Tuning a minibinder against starch synthase

The starting design was a 74-residue minibinder modelled with its second and third helices lying against a starch synthase from Eubacteriales.

Target sequence: MKKILFIASEAVPFIKTGGLADVVGSLPKCFDKQYFDVRVMIPKYLCIKESFRNDMKYLNHFYMDYLGQSRYVGILEYVYEGITFYFIDNESYFCGSRPYGDWYCDLEKFAFFSRAALSSLPVIGFQPDVVHCHDWQTGLIPVFLKDKFHEGEFFRNMKSVMTIHNLKFQGVWDVKTIQRLSGLPDYYFTPDKLEAYKDGNMLKGGLVYADAITTVSNTYAEEIKTPVLRRRA

Starting binder: DDDVDDIFSFFEKIFEKFPDAKPIFKSPLKNLKKLAKKIKLSPGTVFSYLLTIVRFYFLLYDDDDDLFDKFLSR

Here is the predicted structure of the unmutated complex.
């Protein structure tokens, strides 16, 4: 049985601002449970309905060095309609009245989330065969996998898939800032990797390093062909 | 809906050409038919979901990327 982990910024029924949440919350149920174990991981936003938050089961926590500080990472579980959902908890990052806000704060929040999501997997003992990343918020995950995570046996054979729901948002800032927020070395900031037009681009990083790419419409991928996004879904 | 039914028929015809994959997609086709009716998925969304499930099958259970490209070239 192959294991798939959807890693995203939103999922119904817990949190939704757009169509990404509908896909992440509904597509897992379509897989044949005889062949696939499909689970979902999103942030534990404080703005998630209190009745859901009260029923989440604490699994474990750990501390992760991020931006020169030791950061708490909590992991909780909620089984909804036969699908296991994991929640990454850090109330300094996920305490807002909505999932998205200030652009710079969002870049830091989802760079943290991307690294914390991968780092949490050995702690809970779930080893997916593939992580399914969604838009720029999880764009650093395929890069982190190929960077250092694949050096460890737990992650060595783990694959990544990127799905693009909205190309309008790409996680873009100057190279220096994206490099600092990601913790990635200079090597990754060239035009064939994360750099685009003298900026760092988180979505581009995910698309370059993912083992496969999908879109909401596979024919749409041909119509939006650019050097960074020239992959068939 | 006729457009949704056309998409299911399209994938069923393709799966006849891939007999090793055909049994594996029996349950996903059934599950997606139920889901599409329940939450009224658009034909484009149904197509995208099926193609995504197909992509994951070839990625994880079959290493032949050429076979997936042949699947898409239809």
């Amino acid at each position: 049985m192959k294991k798939i982990l959807f890693i995203a910024s939103e999922a119904v029924p817990f949190i939704k601002t757009g169509g990404l949440a509908d896909v992440v919350g509904s597509l897992p149920k379509c897989f044949d449970k005889q062949y696939f174990d499909v689970r979902v991981m999103i942030p534990k936003y404080l703005c998630i309905k209190e009745s859901f938050r009260n029923d989440m089961k604490y699994l474990n926590h750990f501390y992760m060095d991020y931006l020169g500080q030791s950061r708490y990472v909590g992991i909780l579980e909620y089984v909804y309609e036969g699908i296991t959902f994991y929640f990454i908890d850090n109330e300094s990052y996920f305490c807002g009245s909505r999932p998205y806000g200030d652009w710079y704060c969002d870049l830091e929040k989802f760079a943290f989330f991307s690294r914390a999501a991968l780092s949490s997997l050995p702690v809970i003992g779930f080893q997916p065969d593939v992580v399914h990343c969604h838009d720029w918020q999880t764009g650093l995950i395929p890069v982190f996998l190929k960077d250092k995570f694949h050096e460890g046996e737990f992650f060595r054979n783990m694959k990544s898939v990127m799905t693009i729901h909205n190309l309008k948002f790409q996680g873009v800032w100057d190279v220096k800032t994206i490099q600092r927020l990601s913790g990635l070395p200079d090597y990754y900031f060239t035009p064939d990797k994360l750099e685009a037009y003298k900026d760092g681009n988180m979505l581009k990083g995910g698309l370059v390093y993912a083992d496969a790419i999908t879109t909401v419409s596979n024919t749409y991928a041909e119509e939006i062909k650019t050097p960074v996004l020239r992959r068939r879904a | 809906d006729d457009d949704v039914d056309d998409i299911f028929s399209f994938f069923e015809k393709i799966f006849e050409k891939f007999p090793d994959a055909k049994p594996i997609f029996k349950s996903p086709l059934k599950n997606l038919k139920k889901l599409a009716k329940k939450i009224k998925l658009s034909p484009g969304t149904v197509f995208s979901y099926l193609l995504t499930i197909v992509r994951f099958y070839f990625l994880l259970y079959d290493d032949d990327d050429d076979l997936f490209d042949k699947f898409l070239s239809r």

Binder helix 2 ran along target S26, C30, D32 and Y35. Helix 3 set Y49, T52 and I53 against target L27, then F56 and L60 against a largely hydrophobic patch around target I4 and V130. All structures and binding effects here are computational estimates, which would take experiments to confirm. Each mutant was built from and compared with the best design so far, called the reference.

The first mutant carried N31Y, in helix 2, where the asparagine had rested against target C30. The edit was predicted to be deleterious. The tyrosine reached target K29 as well as C30, but binder L32 and L35 lost their contacts, suggesting that the bulky ring disturbed the seating of the helix.

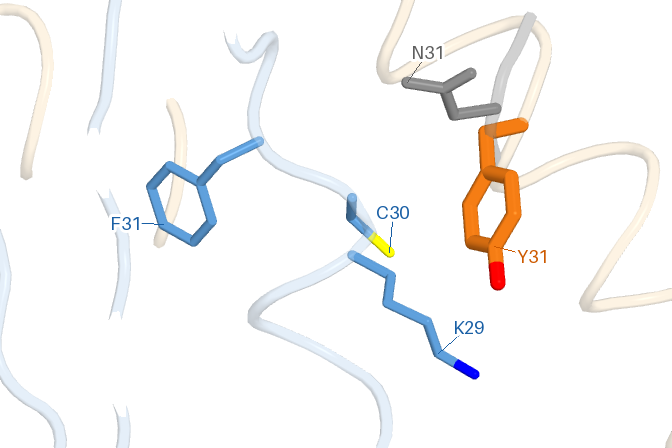
N31Y near target K29, C30 and F31, with the old side chain gray, the new one orange and target residues blue. The close-ups each come from a single predicted structure, whose polar contacts are dashed; the text follows the consensus of the predictions, so the two can differ.

The next combined S27H, R55T, F56L and L59F. S27 had touched target D32, R55 had hydrogen-bonded to the target's I213 backbone, F56 had packed among target I4, F31, V130, H132 and V161, and L59 had met target K159. The predicted effect was negative. The pose shifted, and although H27 bonded to D32 and F59 spread across the target's strands, L56 no longer reached V130 or H132. Binder Y49 also lost its hydrogen bond to target S26. The new contacts may not have repaid those losses.

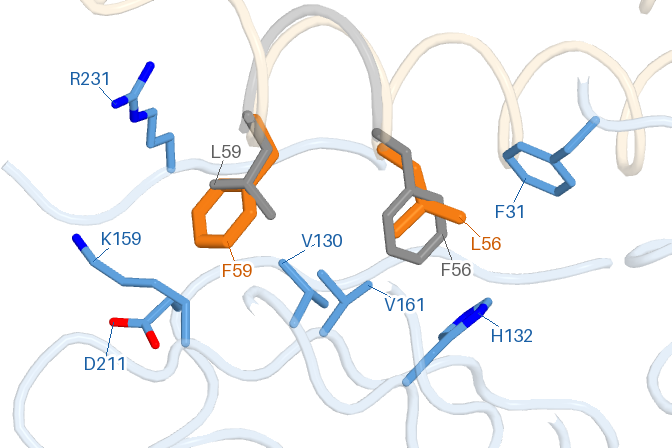
F56L and L59F with target F31, V130, H132, K159, V161 and D211.

Y49H replaced a helix 3 tyrosine that packed on target V23 and L27 and hydrogen-bonded to target S26. This mutant was predicted to bind more weakly. Histidine kept the same partners, so the contacts do not explain the result, though a smaller, more polar ring might cover those hydrophobic side chains less well.

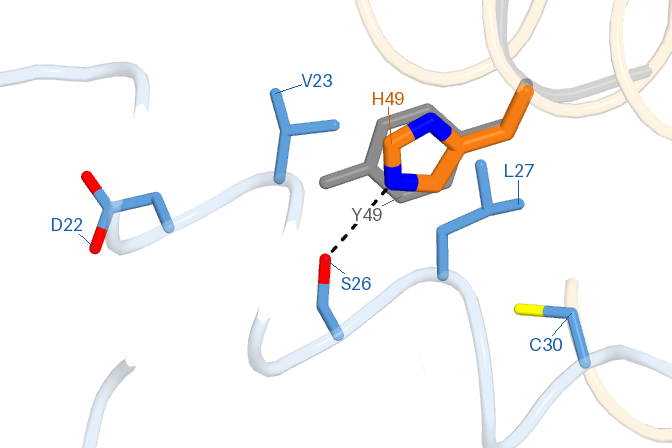
Y49H beside target V23, S26 and L27.

Y49H was then tried with L51F, F56Y and L59K. Of the old residues, L51 had no consistent partner, while Y49 lay on target V23 and L27, F56 in the hydrophobic patch and L59 against target K159. The set was predicted to be strongly deleterious, and the model could not place the binder reliably. A hydroxyl in the patch and a lysine beside K159 are both plausible liabilities.

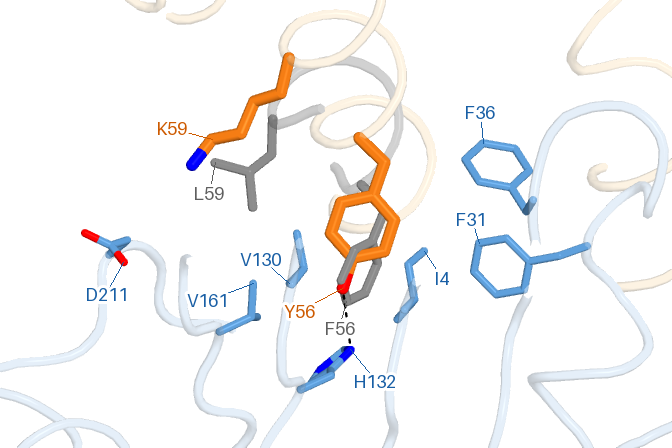
F56Y and L59K among target I4, F31, V130, H132, V161 and D211.

Another mutant joined L32Y, Y49N, L51Q and Y61L. L32 had touched target C30, Y49 had covered target V23 and L27, L51 had been free, and Y61 had lain against target K2, Y35 and F36. By the model, it was much less likely to bind. No dependable pose emerged, perhaps because aromatic contacts were removed at two separate places.

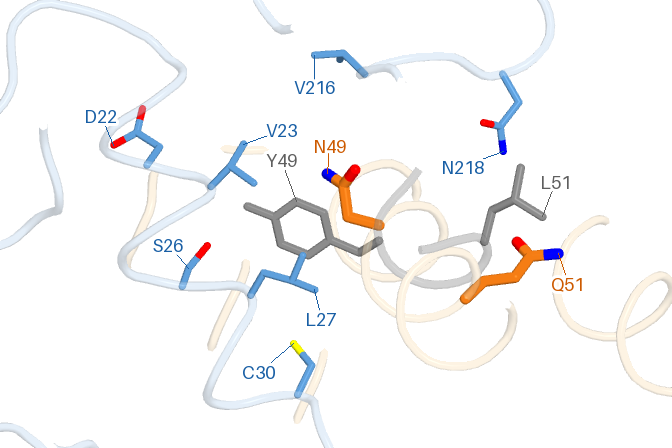
Y49N and L51Q, laid onto the earlier design's pose, near target V23, S26, L27 and V216.

I24Y changed the helix 2 residue that leaned on target Y35. It was predicted to stabilize the complex and became the reference. The tyrosine kept that partner, and binder N31 gained a hydrogen bond to the target's C30 backbone. An aromatic ring probably offers Y35 a broader face than isoleucine does.

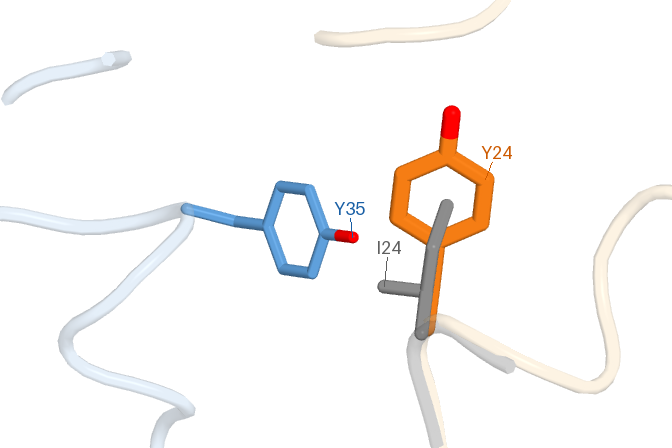
I24Y next to target Y35.

With Y24 in place, helix 3 received S48W, Y49I, T52Q and F56L. S48 had hydrogen-bonded to the target backbone at T215 and V216, Y49 and T52 had packed on target L27, and F56 had occupied the patch. Binding was predicted to be far weaker. W48 made broad contacts and Q52 bonded to target H132 and T163, but I49 only grazed the target helix. Burying a polar amide while giving up the tyrosine may have been a poor trade.

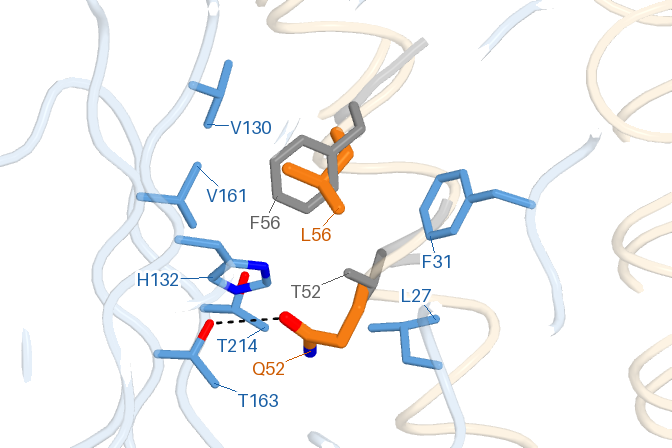
F56L and T52Q with target L27, F31, H132, T163 and T214.

Y57I altered a helix 3 residue that only brushed target F36. The edit was predicted to destabilize the complex. Isoleucine packed more fully on F36, yet binder Y49 traded its bond to target S26 for one to the D22 backbone, and binder I53 left target C30. The local gain apparently cost fit elsewhere.

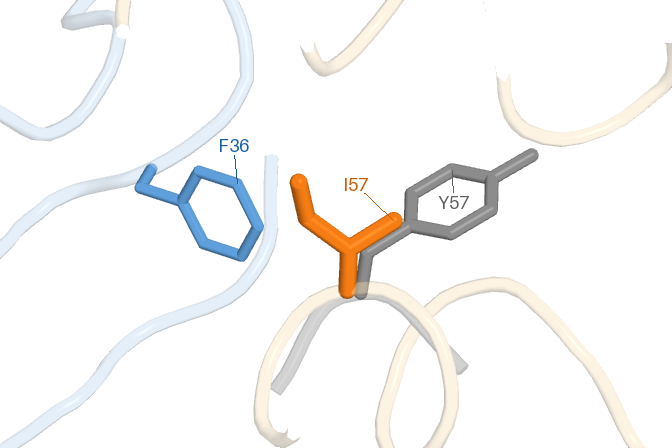
Y57I beside target F36.

Four tyrosines changed together in Y24I, Y49L, Y57F and Y61H. Y24 had contacted target Y35, Y49 the target helix around S26, Y57 the edge of target F36, and Y61 target K2, Y35 and F36. The predicted effect was strongly negative. The binder shifted, L49 kept only V23, and neither F57 nor H61 held a stable contact. Thinning the packing at several sites probably loosened the whole interface.

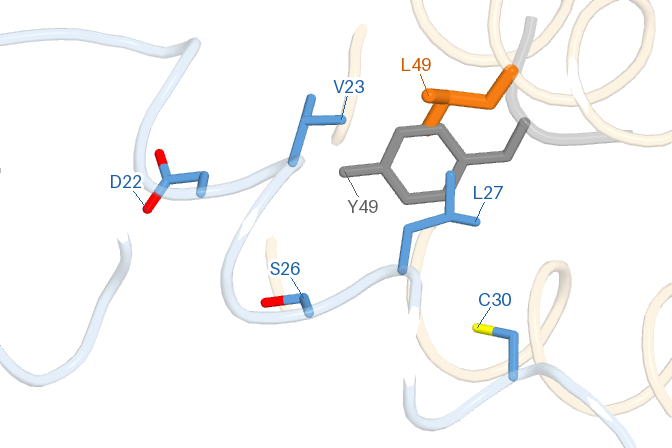
Y49L near target V23, S26 and L27.

L32D, Y49M, F56W and Y61L came next, replacing residues that had packed on target C30, L27, F31 and F36, respectively. This mutant was predicted to bind much more weakly, and its placement was uncertain. Aspartate would put a charge against C30, and tryptophan might crowd the patch, but neither was tested alone.

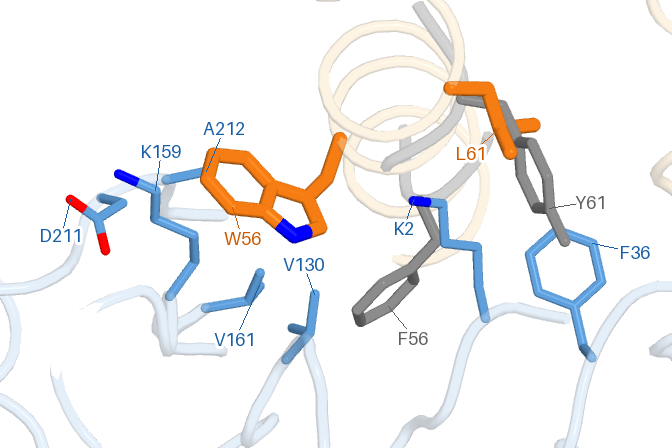
F56W and Y61L with target K2, F36, V130, K159 and V161.

P28T, Y49R, L60K and Y61F formed another set. P28 had touched target D32, Y49 had lain on target V23 and L27, and L60 and Y61 had shared target K2 and F36. Together the edits were predicted to destabilize the complex severely, leaving no trustworthy pose. Positive charges likely suited these greasy sites poorly, especially beside K2.

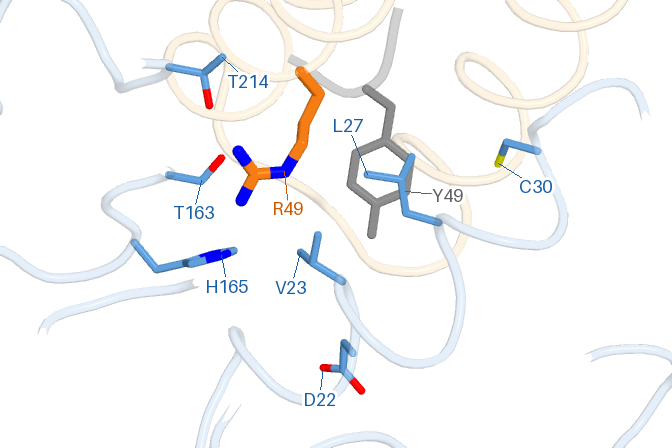
Y49R near target D22, V23, L27 and C30.

The following mutant carried Y24W, G44A, Y49F and L60H. Y24 had rested on target Y35, G44 had skimmed the target around V216, Y49 had bonded to target S26, and L60 had packed on target I4, F36 and V130. The model judged it far less likely to bind and found no reliable arrangement. Losing the hydroxyl at 49 or adding polarity at 60 could each have contributed.

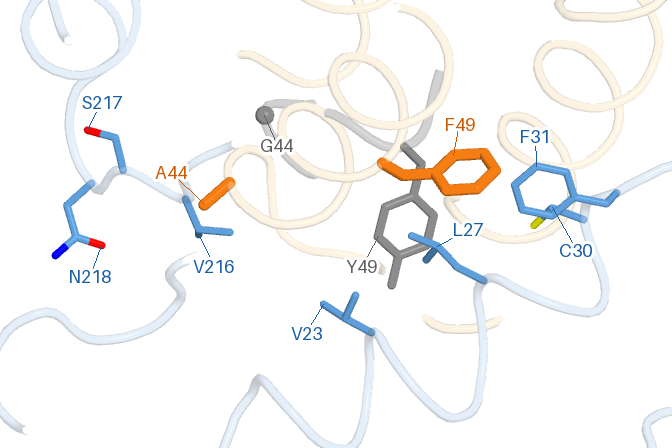
Y49F and G44A with target V23, L27, V216, S217 and N218.

In A21I, P23K, F47S and T52I, only T52 had a steady partner, target L27. The combination was predicted to be beneficial, and all four edits entered the reference. I52 packed on target T214 as well as L27, while the others stayed off the interface. Swapping a hydroxyl for hydrocarbon plausibly suited this spot, although the other edits may have helped through the binder's fold.

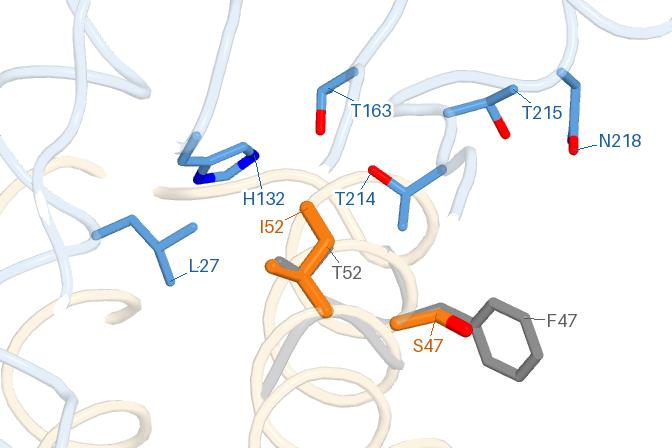
T52I and F47S with target L27, H132, T163 and T214.

F56S, on its own, removed the ring lying among target I4, F31, V130, H132 and V161. It was predicted to be highly deleterious. Serine touched F31 and hydrogen-bonded to H132 but reached none of the others, and binder Y61 lost some of its hold. A small polar residue probably left too much hydrophobic surface uncovered.

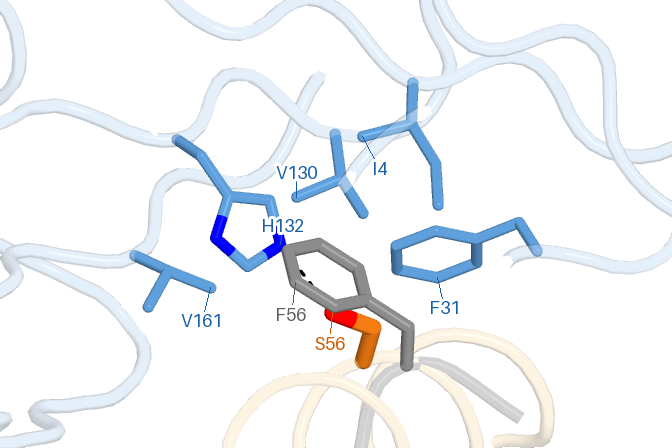
F56S among target I4, F31, V130, H132 and V161.

P28S, V54F, F56I and F58I were made together. P28 had touched target D32 and F56 had filled the patch, while V54 and F58 had no regular partners. The mutant was predicted to bind more tightly and became the reference. S28 hydrogen-bonded to the target's C30 backbone, and I56 packed on target F31 and H132. Binder Y24 reached target F36, S27 bonded to target D32, and Y57 met target F31, though Y61 lost its hydrogen bonds. Isoleucine may have kept enough hydrophobic cover while its neighbours settled, but no edit can be credited separately.

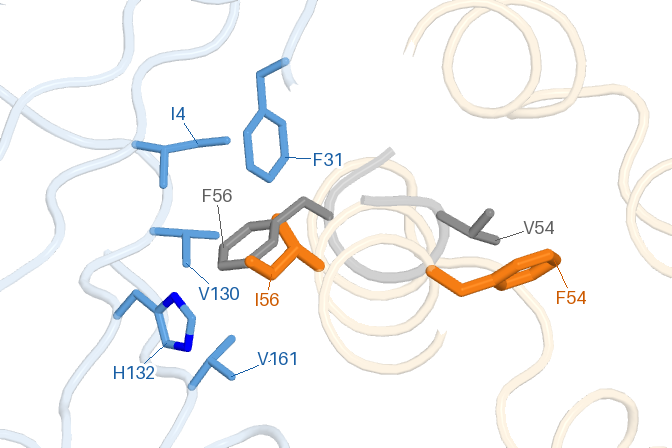
F56I and V54F with target I4, F31, V130, H132 and V161.

That design was the best overall, with a confidently modelled interface and far better predicted binding than the start. It carried A21I, P23K, I24Y, P28S, F47S, T52I, V54F, F56I and F58I.

Final binder: DDDVDDIFSFFEKIFEKFPDIKKYFKSSLKNLKKLAKKIKLSPGTVSSYLLIIFRIYILLYDDDDDLFDKFLSR

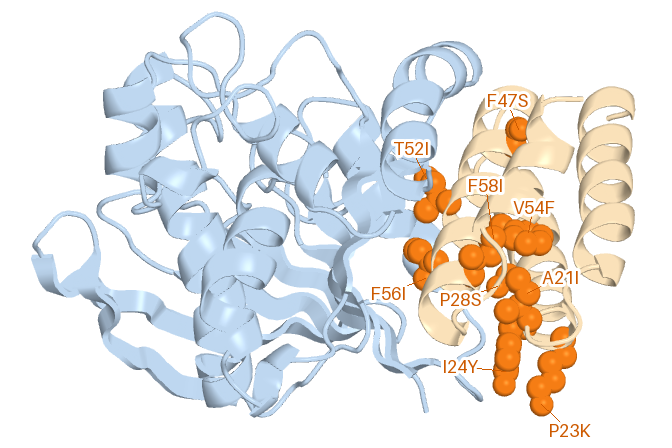
The final complex, with the target pale blue, the binder pale orange and side chains that differ from the start as orange spheres.

For this target, the predictions favor a hydrophobic helix 3 face: isoleucines at binder 52 and 53 over target L27, a sizeable nonpolar residue at 56 against target F31, and leucine at 60 by target I4, F36 and V130. Phenylalanine and isoleucine both served at 56, though leucine appeared only in mutants predicted to be weaker. Tyrosine was preferred at binder 49, where it can both pack and bond to target S26, and at 24 against target Y35. The best design also kept Y57 and Y61 by target F36, with small polar residues at 27, 28 and 31 bonding to target D32 and the C30 backbone.

Single edits argue against tyrosine at binder 31, histidine at 49, serine at 56 and isoleucine at 57. Charges on the hydrophobic face also look unfavorable, although that evidence comes only from combined edits.